Swaps in an antibody Fv designed against an archaeal Mrr domain protein

The target was a restriction endonuclease type IV Mrr domain-containing protein from Candidatus Bathyarchaeota archaeon: MSIRRSRTQPYEKGRGFEYKVKRHLEGVGYTVFRSGGSRGPADLVAIKRDEVLLIQCRLHGYLNPKRRERLRVLAGNLGARAILAYREGRRLTLEVIWGGGGGGGR

The starting heavy and light variable domains, each numbered sequentially, were: VH: EVQLVESGGGLVQPGGSLRLSCAASGFTLSSYHMTWVRQAPGKGLEWVSYIEPYGSTTYYADSVKGRFTISRDNSKNTLYLQMNSLRAEDTAVYYCARYATGIYASGFDVWGQGTLVTVSS VL: DIQMTQSPSSLSASVGDRVTITCQASQDIEDDLNWYQQKPGKAPKLLIYDTDSLQTGVPSRFSGSGSGTDFTFTISSLQPEDIATYYCQQDYSYSGTFGQGTKVEIK

A model of the two together, with the target as the first chain:
């Protein structure tokens, strides 16, 4: 009998980090929605009065160039900001890919 | 026309050093994600190193980490791979390649012809 | 750390045959999977990106499909010029790992 790791294991690890990002943003006043689909434009959408964030979550600070560009273009079309959320050591880092303001390290 | 040309390969003894160059024409190299990929004789393709545009963010395969350094010189539109402490298993053809840009493009769309590095006593 | 496993390692087929190559990732890579062709003594050439998108100038007999961990590359009608080694490659992570390759030959 051969036992292969379930596909849900990688999704569960990524989903854990997505929930941490969601809770962080909720703590600073955003209403946050998770994308349910694998082909969605972003992992999270965070909304405040007058502000929309489109967020991709990765455990490491890498998002391939195609996905970076697609997120940037979508954010530009919507007047939103494009964010890459990742872990840098023990710290959550929010990198702004597109859109002004907000500052790093959120 | 868009082109990448590698140079600097050759025969080197174990423990030696070599610097590969990848000259770009038809585009501004520093604005692209760039990679080095190698292929040992009769073997498959192996990713070696990767550099993001404009900044100094670099990535390395575990097999070369600490020995190889990817860099670029914007004034010469050229990518480099500095290879130190060379080993027999580093013997390969080394390719440089460019990552595609645009919302409907992906993958490494432009490759050089490769340059052979032979590490042998 | 993402390992890419291609199958088969080699195959032999007649001109006009349908050829299928599979690629399996050690973890979910969504659709971040590319296919390259490499002819002897030449650099690799990108054929398909994002699992199923055909690179400009590539003949329509080449196609790709799959998602997550299981991917397929197909040549609908093998031509003499398709003799080559084919590689899958993930670009989900920065490490950009390749499958070991599939050598395609004419019977």
């Amino acid at each position: 009998m051969s036992i292969r790791r379930s596909r849900t294991q990688p999704y569960e690890k990524g989903r854990g980090f997505e929930y941490k990002v969601k809770r962080h943003l909720e703590g600073v006043g955003y209403t946050v929605f998770r994308s349910g689909g694998s082909r969605g434009p972003a992992d999270l959408v965070a909304i405040k009065r007058d502000e929309v964030l489109l967020i991709q979550c990765r455990l490491h600070g890498y998002l391939n160039p195609k996905r970076r560009e697609r997120l940037r273009v979508l954010a530009g079309n919507l007047g939103a900001r494009a964010i890459l959320a990742y872990r840098e050591g023990r710290r959550l880092t929010l990198e702004v890919i597109w859109g002004g303001g907000g500052g790093g390290g959120r | 026309e868009v082109q990448l040309v590698e140079s600097g390969g050759g025969l080197v003894q174990p423990g030696g050093s070599l610097r590969l160059s990848c000259a770009a024409s038809g585009f501004t190299l520093s604005s692209y994600h760039m990679t080095w990929v190698r292929q040992a004789p009769g073997k498959g393709l192996e990713w070696v190193s990767y550099i993001e545009p404009y900044g100094s963010t670099t990535y390395y395969a575990d097999s070369v980490k600490g020995r190889f350094t990817i860099s670029r010189d914007n004034s010469k539109n050229t990518l480099y791979l500095q290879m130190n402490s060379l080993r027999a298993e580093d013997t390969a053809v080394y390719y440089c390649a460019r990552y595609a840009t645009g919302i409907y493009a992906s993958g490494f769309d432009v490759w050089g012809q490769g340059t052979l590095v032979t590490v042998s006593s | 750390d993402i390992q890419m496993t291609q199958s088969p390692s080699s195959l032999s087929a007649s001109v006009g045959d349908r050829v299928t190559i599979t690629c399996q990732a050690s973890q979910d890579i969504e659709d971040d999977l590319n296919w390259y062709q490499q002819k002897p003594g030449k650099a690799p050439k990108l054929l398909i990106y994002d699992t199923d998108s055909l690179q400009t100038g590539v003949p329509s007999r080449f196609s790709g499909s799959g998602s997550g961990t299981d991917f397929t590359f197909t040549i609908s009608s093998l031509q003499p010029e398709d003799i080559a080694t084919y590689y899958c490659q993930q670009d989900y992570s920065y490490s950009g790992t390749f499958g070991q390759g599939t050598k395609v030959e004419i019977k």

All structures and binding changes here came from a structure prediction model, and none was measured.

The first step paired heavy G102->R with light S93->A. The glycine had no consistent partner on the target, and the serine only grazed target Y62. Predicted binding was much weaker, and the model could no longer place the antibody reliably, so the starting design remained the parent sequence. The arginine may have been repelled by target K66 and R70, which lay against its loop, though the two swaps could not be separated.

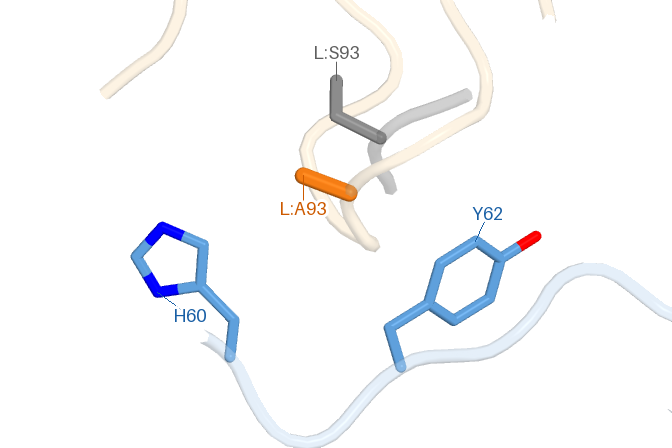
Light S93->A near target H60 and Y62, with the old side chain in gray, the new one in orange and target residues in blue. Each close-up shows one of several predicted models, with close polar atoms joined by dashes; the text goes by what most predictions agree on, which may be fewer bonds.

Step two combined heavy Y50->W with light D91->S. The tyrosine lay against target Y62 and hydrogen-bonded to it, while the aspartate bonded to target N64 through its own backbone. Computed binding went down sharply, with no dependable complex, and both swaps were dropped. Tryptophan may have crowded target Y62, and serine, though able to make the same backbone bond, removed a negative charge near a basic surface.

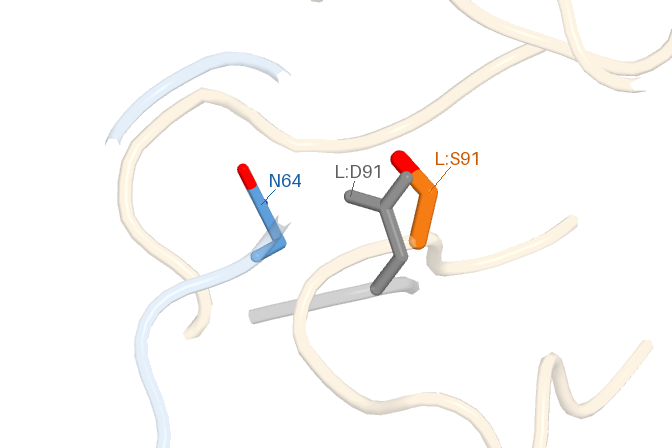
Light D91->S beside target N64.

Step three made heavy Y104->N and light S93->H, replacing residues that just brushed target R70 and Y62, respectively. Predicted binding was improved, and this became the parent sequence. The asparagine made no lasting contact, but the histidine rested against target H60, plausibly because its ring reached farther than serine could. Light D52 also gained a salt bridge to target R39, and light D91 added a hydrogen bond to target N64. Either swap could have contributed.

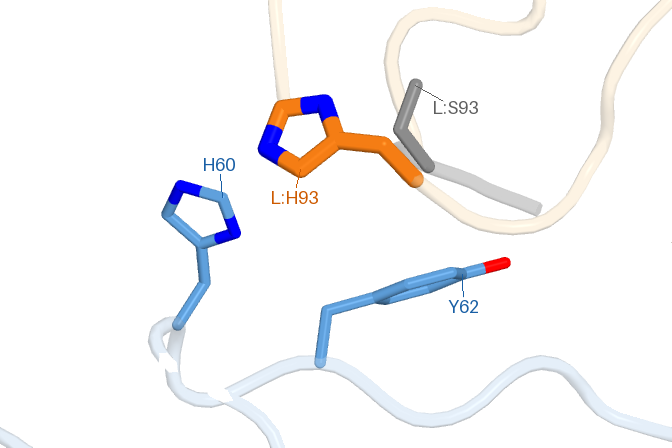
Light S93->H with target H60 and Y62.

Next came heavy Y99->F and light D32->E. The tyrosine sat against target P65, and the aspartate hydrogen-bonded to target N64 while forming salt bridges with K66 and R67. The variant was predicted to bind far worse and was set aside, its placement too uncertain to read. Glutamate kept the charge but added a methylene, which may have pushed the carboxylate out of that network. Loss of the tyrosine hydroxyl could also have mattered.

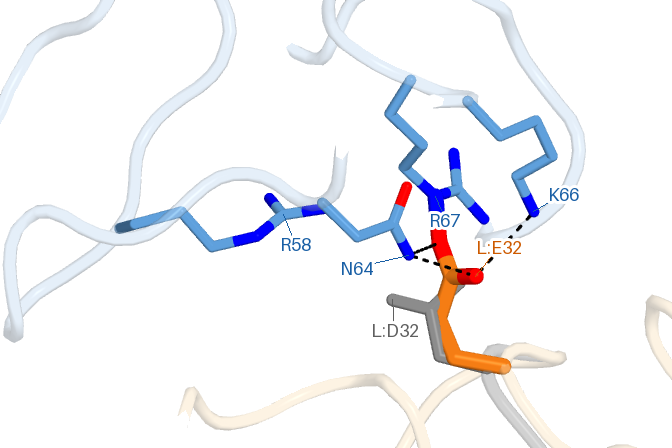
Light D32->E among target R58, N64, K66 and R67.

Step five changed two neighbours in light CDR1, E30->D and D31->L. Light E30 paired with target R58 and R67, touched S38 and lay near the acidic D43. Light D31 paired with target R39, K66 and R67. Predicted binding was greatly reduced, no reliable arrangement emerged, and the parent sequence stood. Shortening one acid and making the other hydrophobic probably weakened the loop's attraction to these basic residues.

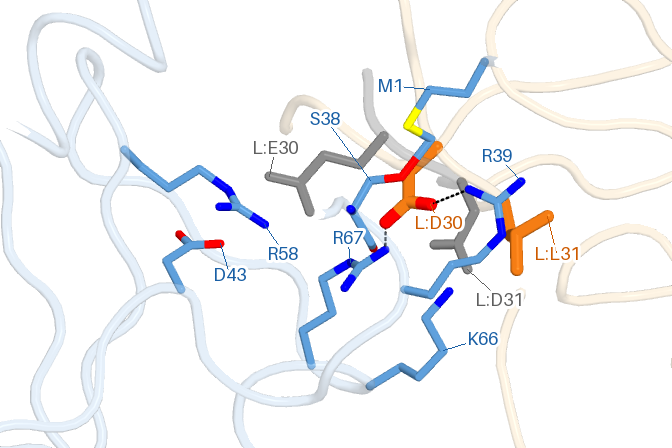
Light E30->D and D31->L with target R39, R58, K66 and R67.

In step six, heavy Y99->E replaced the ring against target P65, and light H93->S returned the residue against target H60 to serine. Computed binding fell steeply, again without a trustworthy complex, and neither swap was kept. A carboxylate would be a poor partner for the nonpolar proline ring, and the serine presumably gave up the histidine's contact.

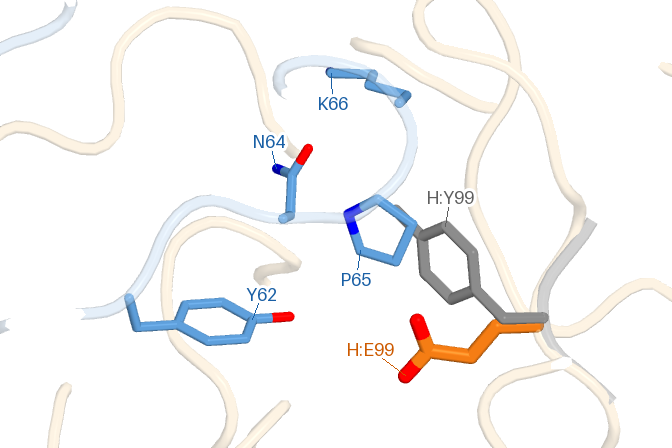
Heavy Y99->E, laid onto the parent sequence's pose, with target Y62, N64, P65 and K66.

Step seven varied the same partners of target P65 and H60, with heavy Y99->L and light H93->D. Predicted binding was weaker, and the parent sequence was retained. Leucine still touched the proline, and aspartate hydrogen-bonded to target H60. Elsewhere, heavy S106 came away from target K66, light D91 traded a hydrogen bond to target N64 for one to Y62, and heavy Y59 gained one to the backbone of target G61. These mixed changes did not clearly explain the decline.

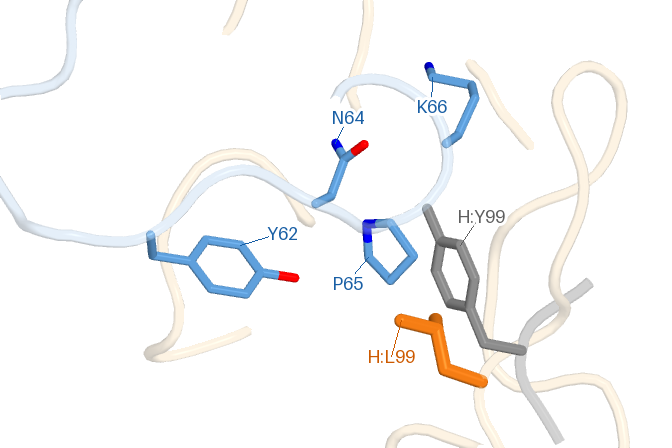
Heavy Y99->L with target Y62, N64, P65 and K66.

Step eight tried heavy Y99->V, again facing target P65, with light G96->H, where the glycine had no regular contact. The variant was predicted to bind better and became the parent sequence. Valine kept the proline contact, so an aromatic ring was not required there. The new histidine lay against target Y62 and hydrogen-bonded to it, while heavy Y50 lost its own bond to that tyrosine and heavy S106 left target K66. Light H93 and Y94 gained contacts with target H60, and heavy Y59 bonded to the backbone of target G61. Trimming one side chain while adding another may have let this target loop settle more snugly between the chains.

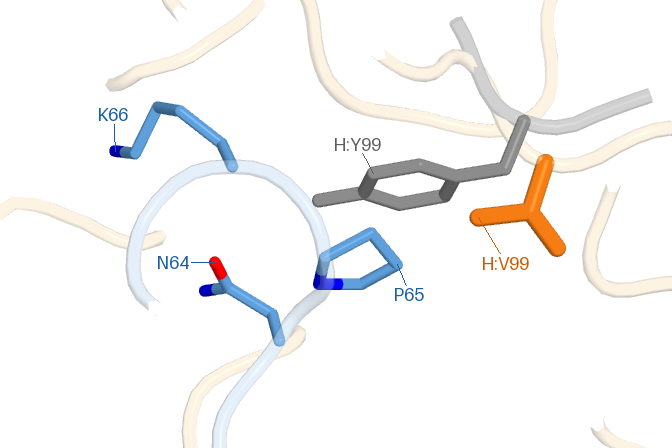
Heavy Y99->V beside target N64, P65 and K66.

Step nine brought three heavy-chain swaps, T57->K, G102->D and A105->N. The threonine had no stable contact, the glycine skimmed target K66 and E69, and the alanine skimmed K66. Computed binding went up, and all three entered the parent sequence. The lysine formed a salt bridge with target E95 and a hydrogen bond to the backbone of G61, despite lying near the positive R68. Heavy E52 now paired with that arginine, perhaps easing the repulsion. Heavy S106 settled against target N64 and P65, while light D31 lost its salt bridge to target R67. Heavy D102 and N105 stayed peripheral, so the lysine offered the most visible explanation, although it was not tested alone.

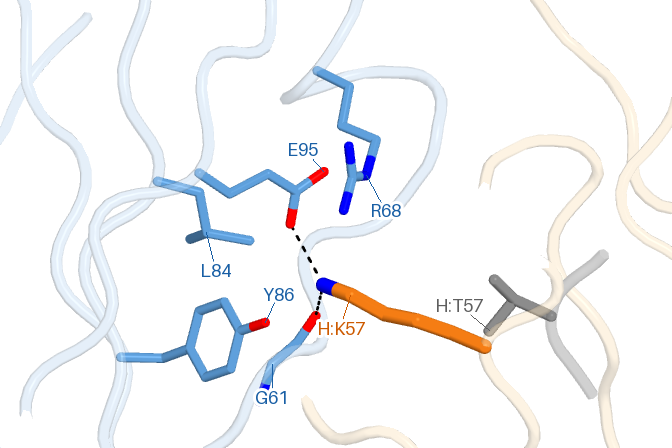
Heavy T57->K with target G61, R68, L84, Y86 and E95.

Step ten made heavy D102->T and S106->K. The aspartate was at the fringe of target P65, K66 and E69, whereas the serine nestled against N64, P65 and K66 and bonded to the K66 backbone. Predicted binding was much weaker, and the pair was discarded. Threonine found no steady partner, and the lysine put its positive charge beside target K66. Heavy I103 also lost its backbone bond to target R70. Repulsion and extra bulk probably outweighed the salt bridges that light D31 regained.

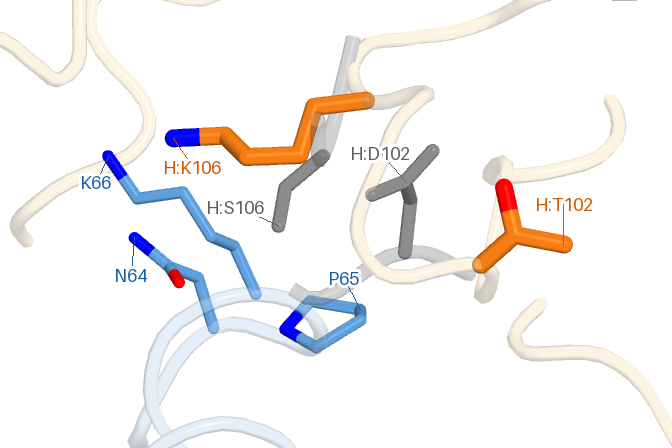
Heavy S106->K and D102->T near target N64, P65 and K66.

Step eleven combined heavy Y59->F with light D32->T. The tyrosine bonded to the backbone of target G61 and leaned on Y62, and the aspartate held target N64, K66 and R67. Predicted binding was reduced, leaving the parent sequence in place. Phenylalanine touched target G61 and Y62 without the hydrogen bond, and threonine merely rested on target K66. Both positions had lost polar interactions, which simple packing apparently could not replace.

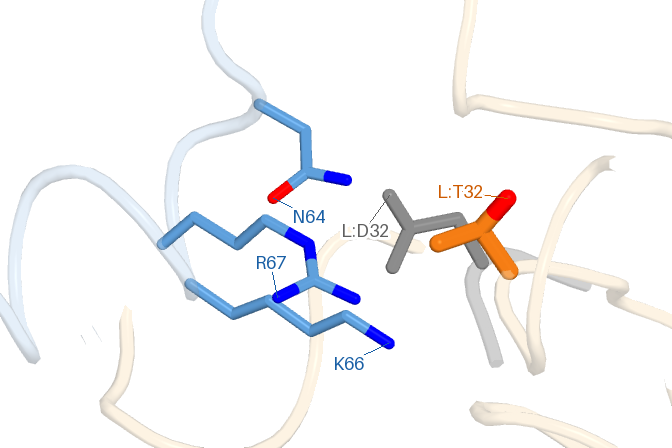
Light D32->T with target N64, K66 and R67.

Step twelve made heavy I103->V, light D32->N and light Y94->T. The isoleucine covered E69, R70 and V73 on the target helix, the aspartate bridged target N64, K66 and R67, and the tyrosine lay across target H60 and Y62. The variant was predicted to bind far worse and was not kept. Valine no longer reached target V73, threonine lost H60, and asparagine hydrogen-bonded to N64 and K66 but could form no salt bridges. The losses of reach and charge probably added up.

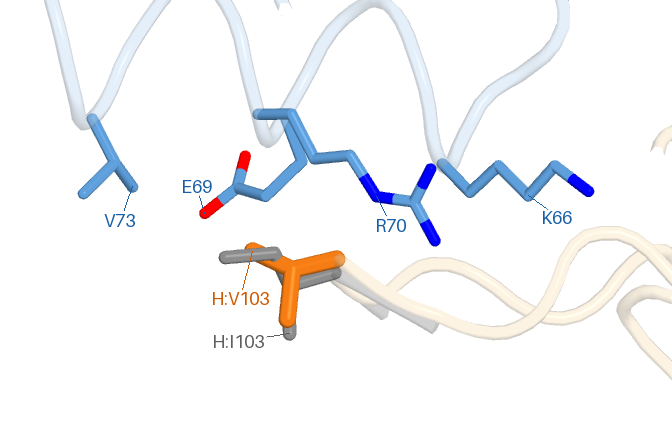
Heavy I103->V against target K66, E69, R70 and V73.

Step thirteen joined heavy Y50->K to light D31->E and D32->N. The tyrosine touched target Y62, light D31 bonded through its backbone to target K66, and light D32 engaged target N64, K66 and R67. Computed binding dropped a long way, the model found no convincing placement, and the swaps were rejected. Adding a positive charge while removing a negative one likely suited this basic surface poorly.

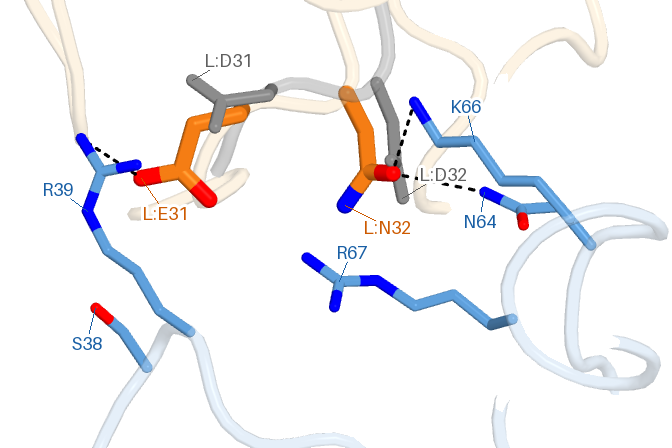
Light D32->N and D31->E with target R39, N64, K66 and R67.

Step fourteen tried heavy E52->Q, heavy K57->L and light E30->D. The old residues formed salt bridges with target R68, E95 and R67, respectively, and the lysine also bonded to target G61. Predicted binding was essentially unchanged, and the parent sequence stayed. Glutamine bonded to the backbone of target G61, leucine lay against G61 and Y86, and aspartate paired with R39 as well as R67. These contacts may have made up for the lost heavy-chain salt bridges.

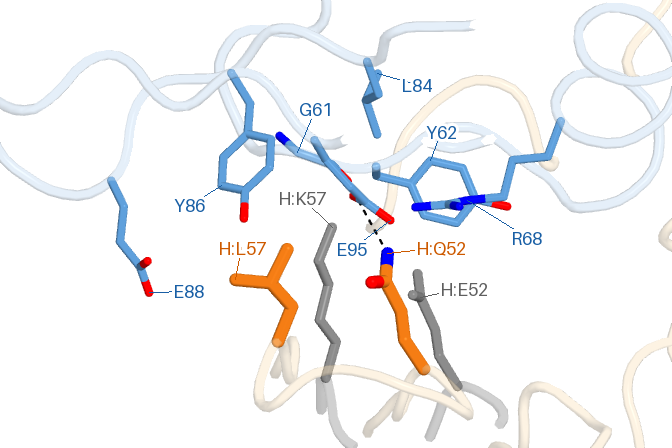
Heavy K57->L and E52->Q with target G61, R68, Y86 and E95.

Step fifteen paired heavy E52->Q, at the salt bridge to target R68, with heavy N105->A, at a glancing contact with target K66. Computed binding went down, and neither was adopted. Alanine stayed marginal, and glutamine only brushed target G61 and R68. Heavy K57, though unchanged, lost its bonds to target G61 and E95. This suggested that the glutamate had helped hold the lysine beside target R68, a service that the leucine of the previous step would not have needed.

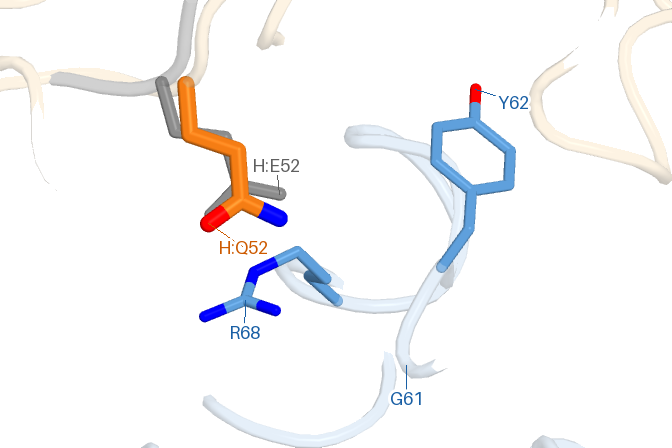
Heavy E52->Q near target G61, Y62 and R68.

The best design was therefore that of step nine, predicted to bind far better than the start and with a confidently modelled interface. It carried heavy T57->K, Y99->V, G102->D, Y104->N and A105->N, with light S93->H and G96->H.

Its sequence was: VH: EVQLVESGGGLVQPGGSLRLSCAASGFTLSSYHMTWVRQAPGKGLEWVSYIEPYGSKTYYADSVKGRFTISRDNSKNTLYLQMNSLRAEDTAVYYCARVATDINNSGFDVWGQGTLVTVSS VL: DIQMTQSPSSLSASVGDRVTITCQASQDIEDDLNWYQQKPGKAPKLLIYDTDSLQTGVPSRFSGSGSGTDFTFTISSLQPEDIATYYCQQDYHYSHTFGQGTKVEIK

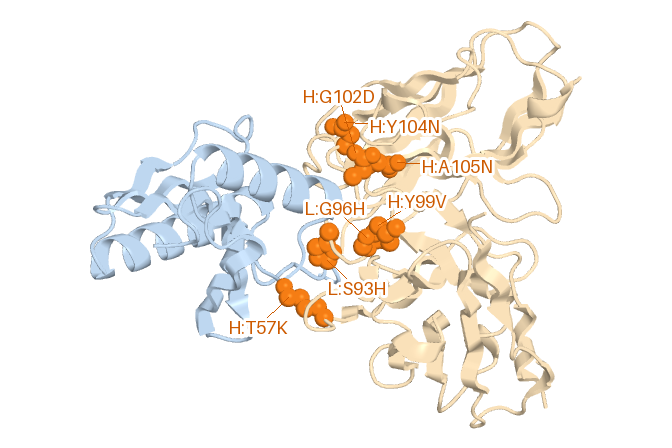
The final complex, with the target in pale blue, the binder in pale orange and side chains that differ from the start as orange spheres.

Overall, the predictions favored acids facing target K66, R67 and R70, supplied by light E30, D32 and D50. Every variant that replaced light D32 was predicted to bind worse, although each carried other swaps too. Around the target loop from H60 to Y62, they favored rings able to hydrogen-bond: tyrosines at heavy 50 and 59 and light 94, and histidines at light 93 and 96. Along the target helix, the preferred combination was valine at heavy 99 against P65, isoleucine at heavy 103 reaching V73, and a small serine at heavy 106. Heavy E52 and K57 appeared to work as a pair at target R68 and E95, with glutamine and leucine a comparable alternative alongside light D30. The swaps to avoid, on these predictions, were those that added positive charge near target K66, stripped acids from light CDR1, or shortened the side chains reaching target H60 and V73.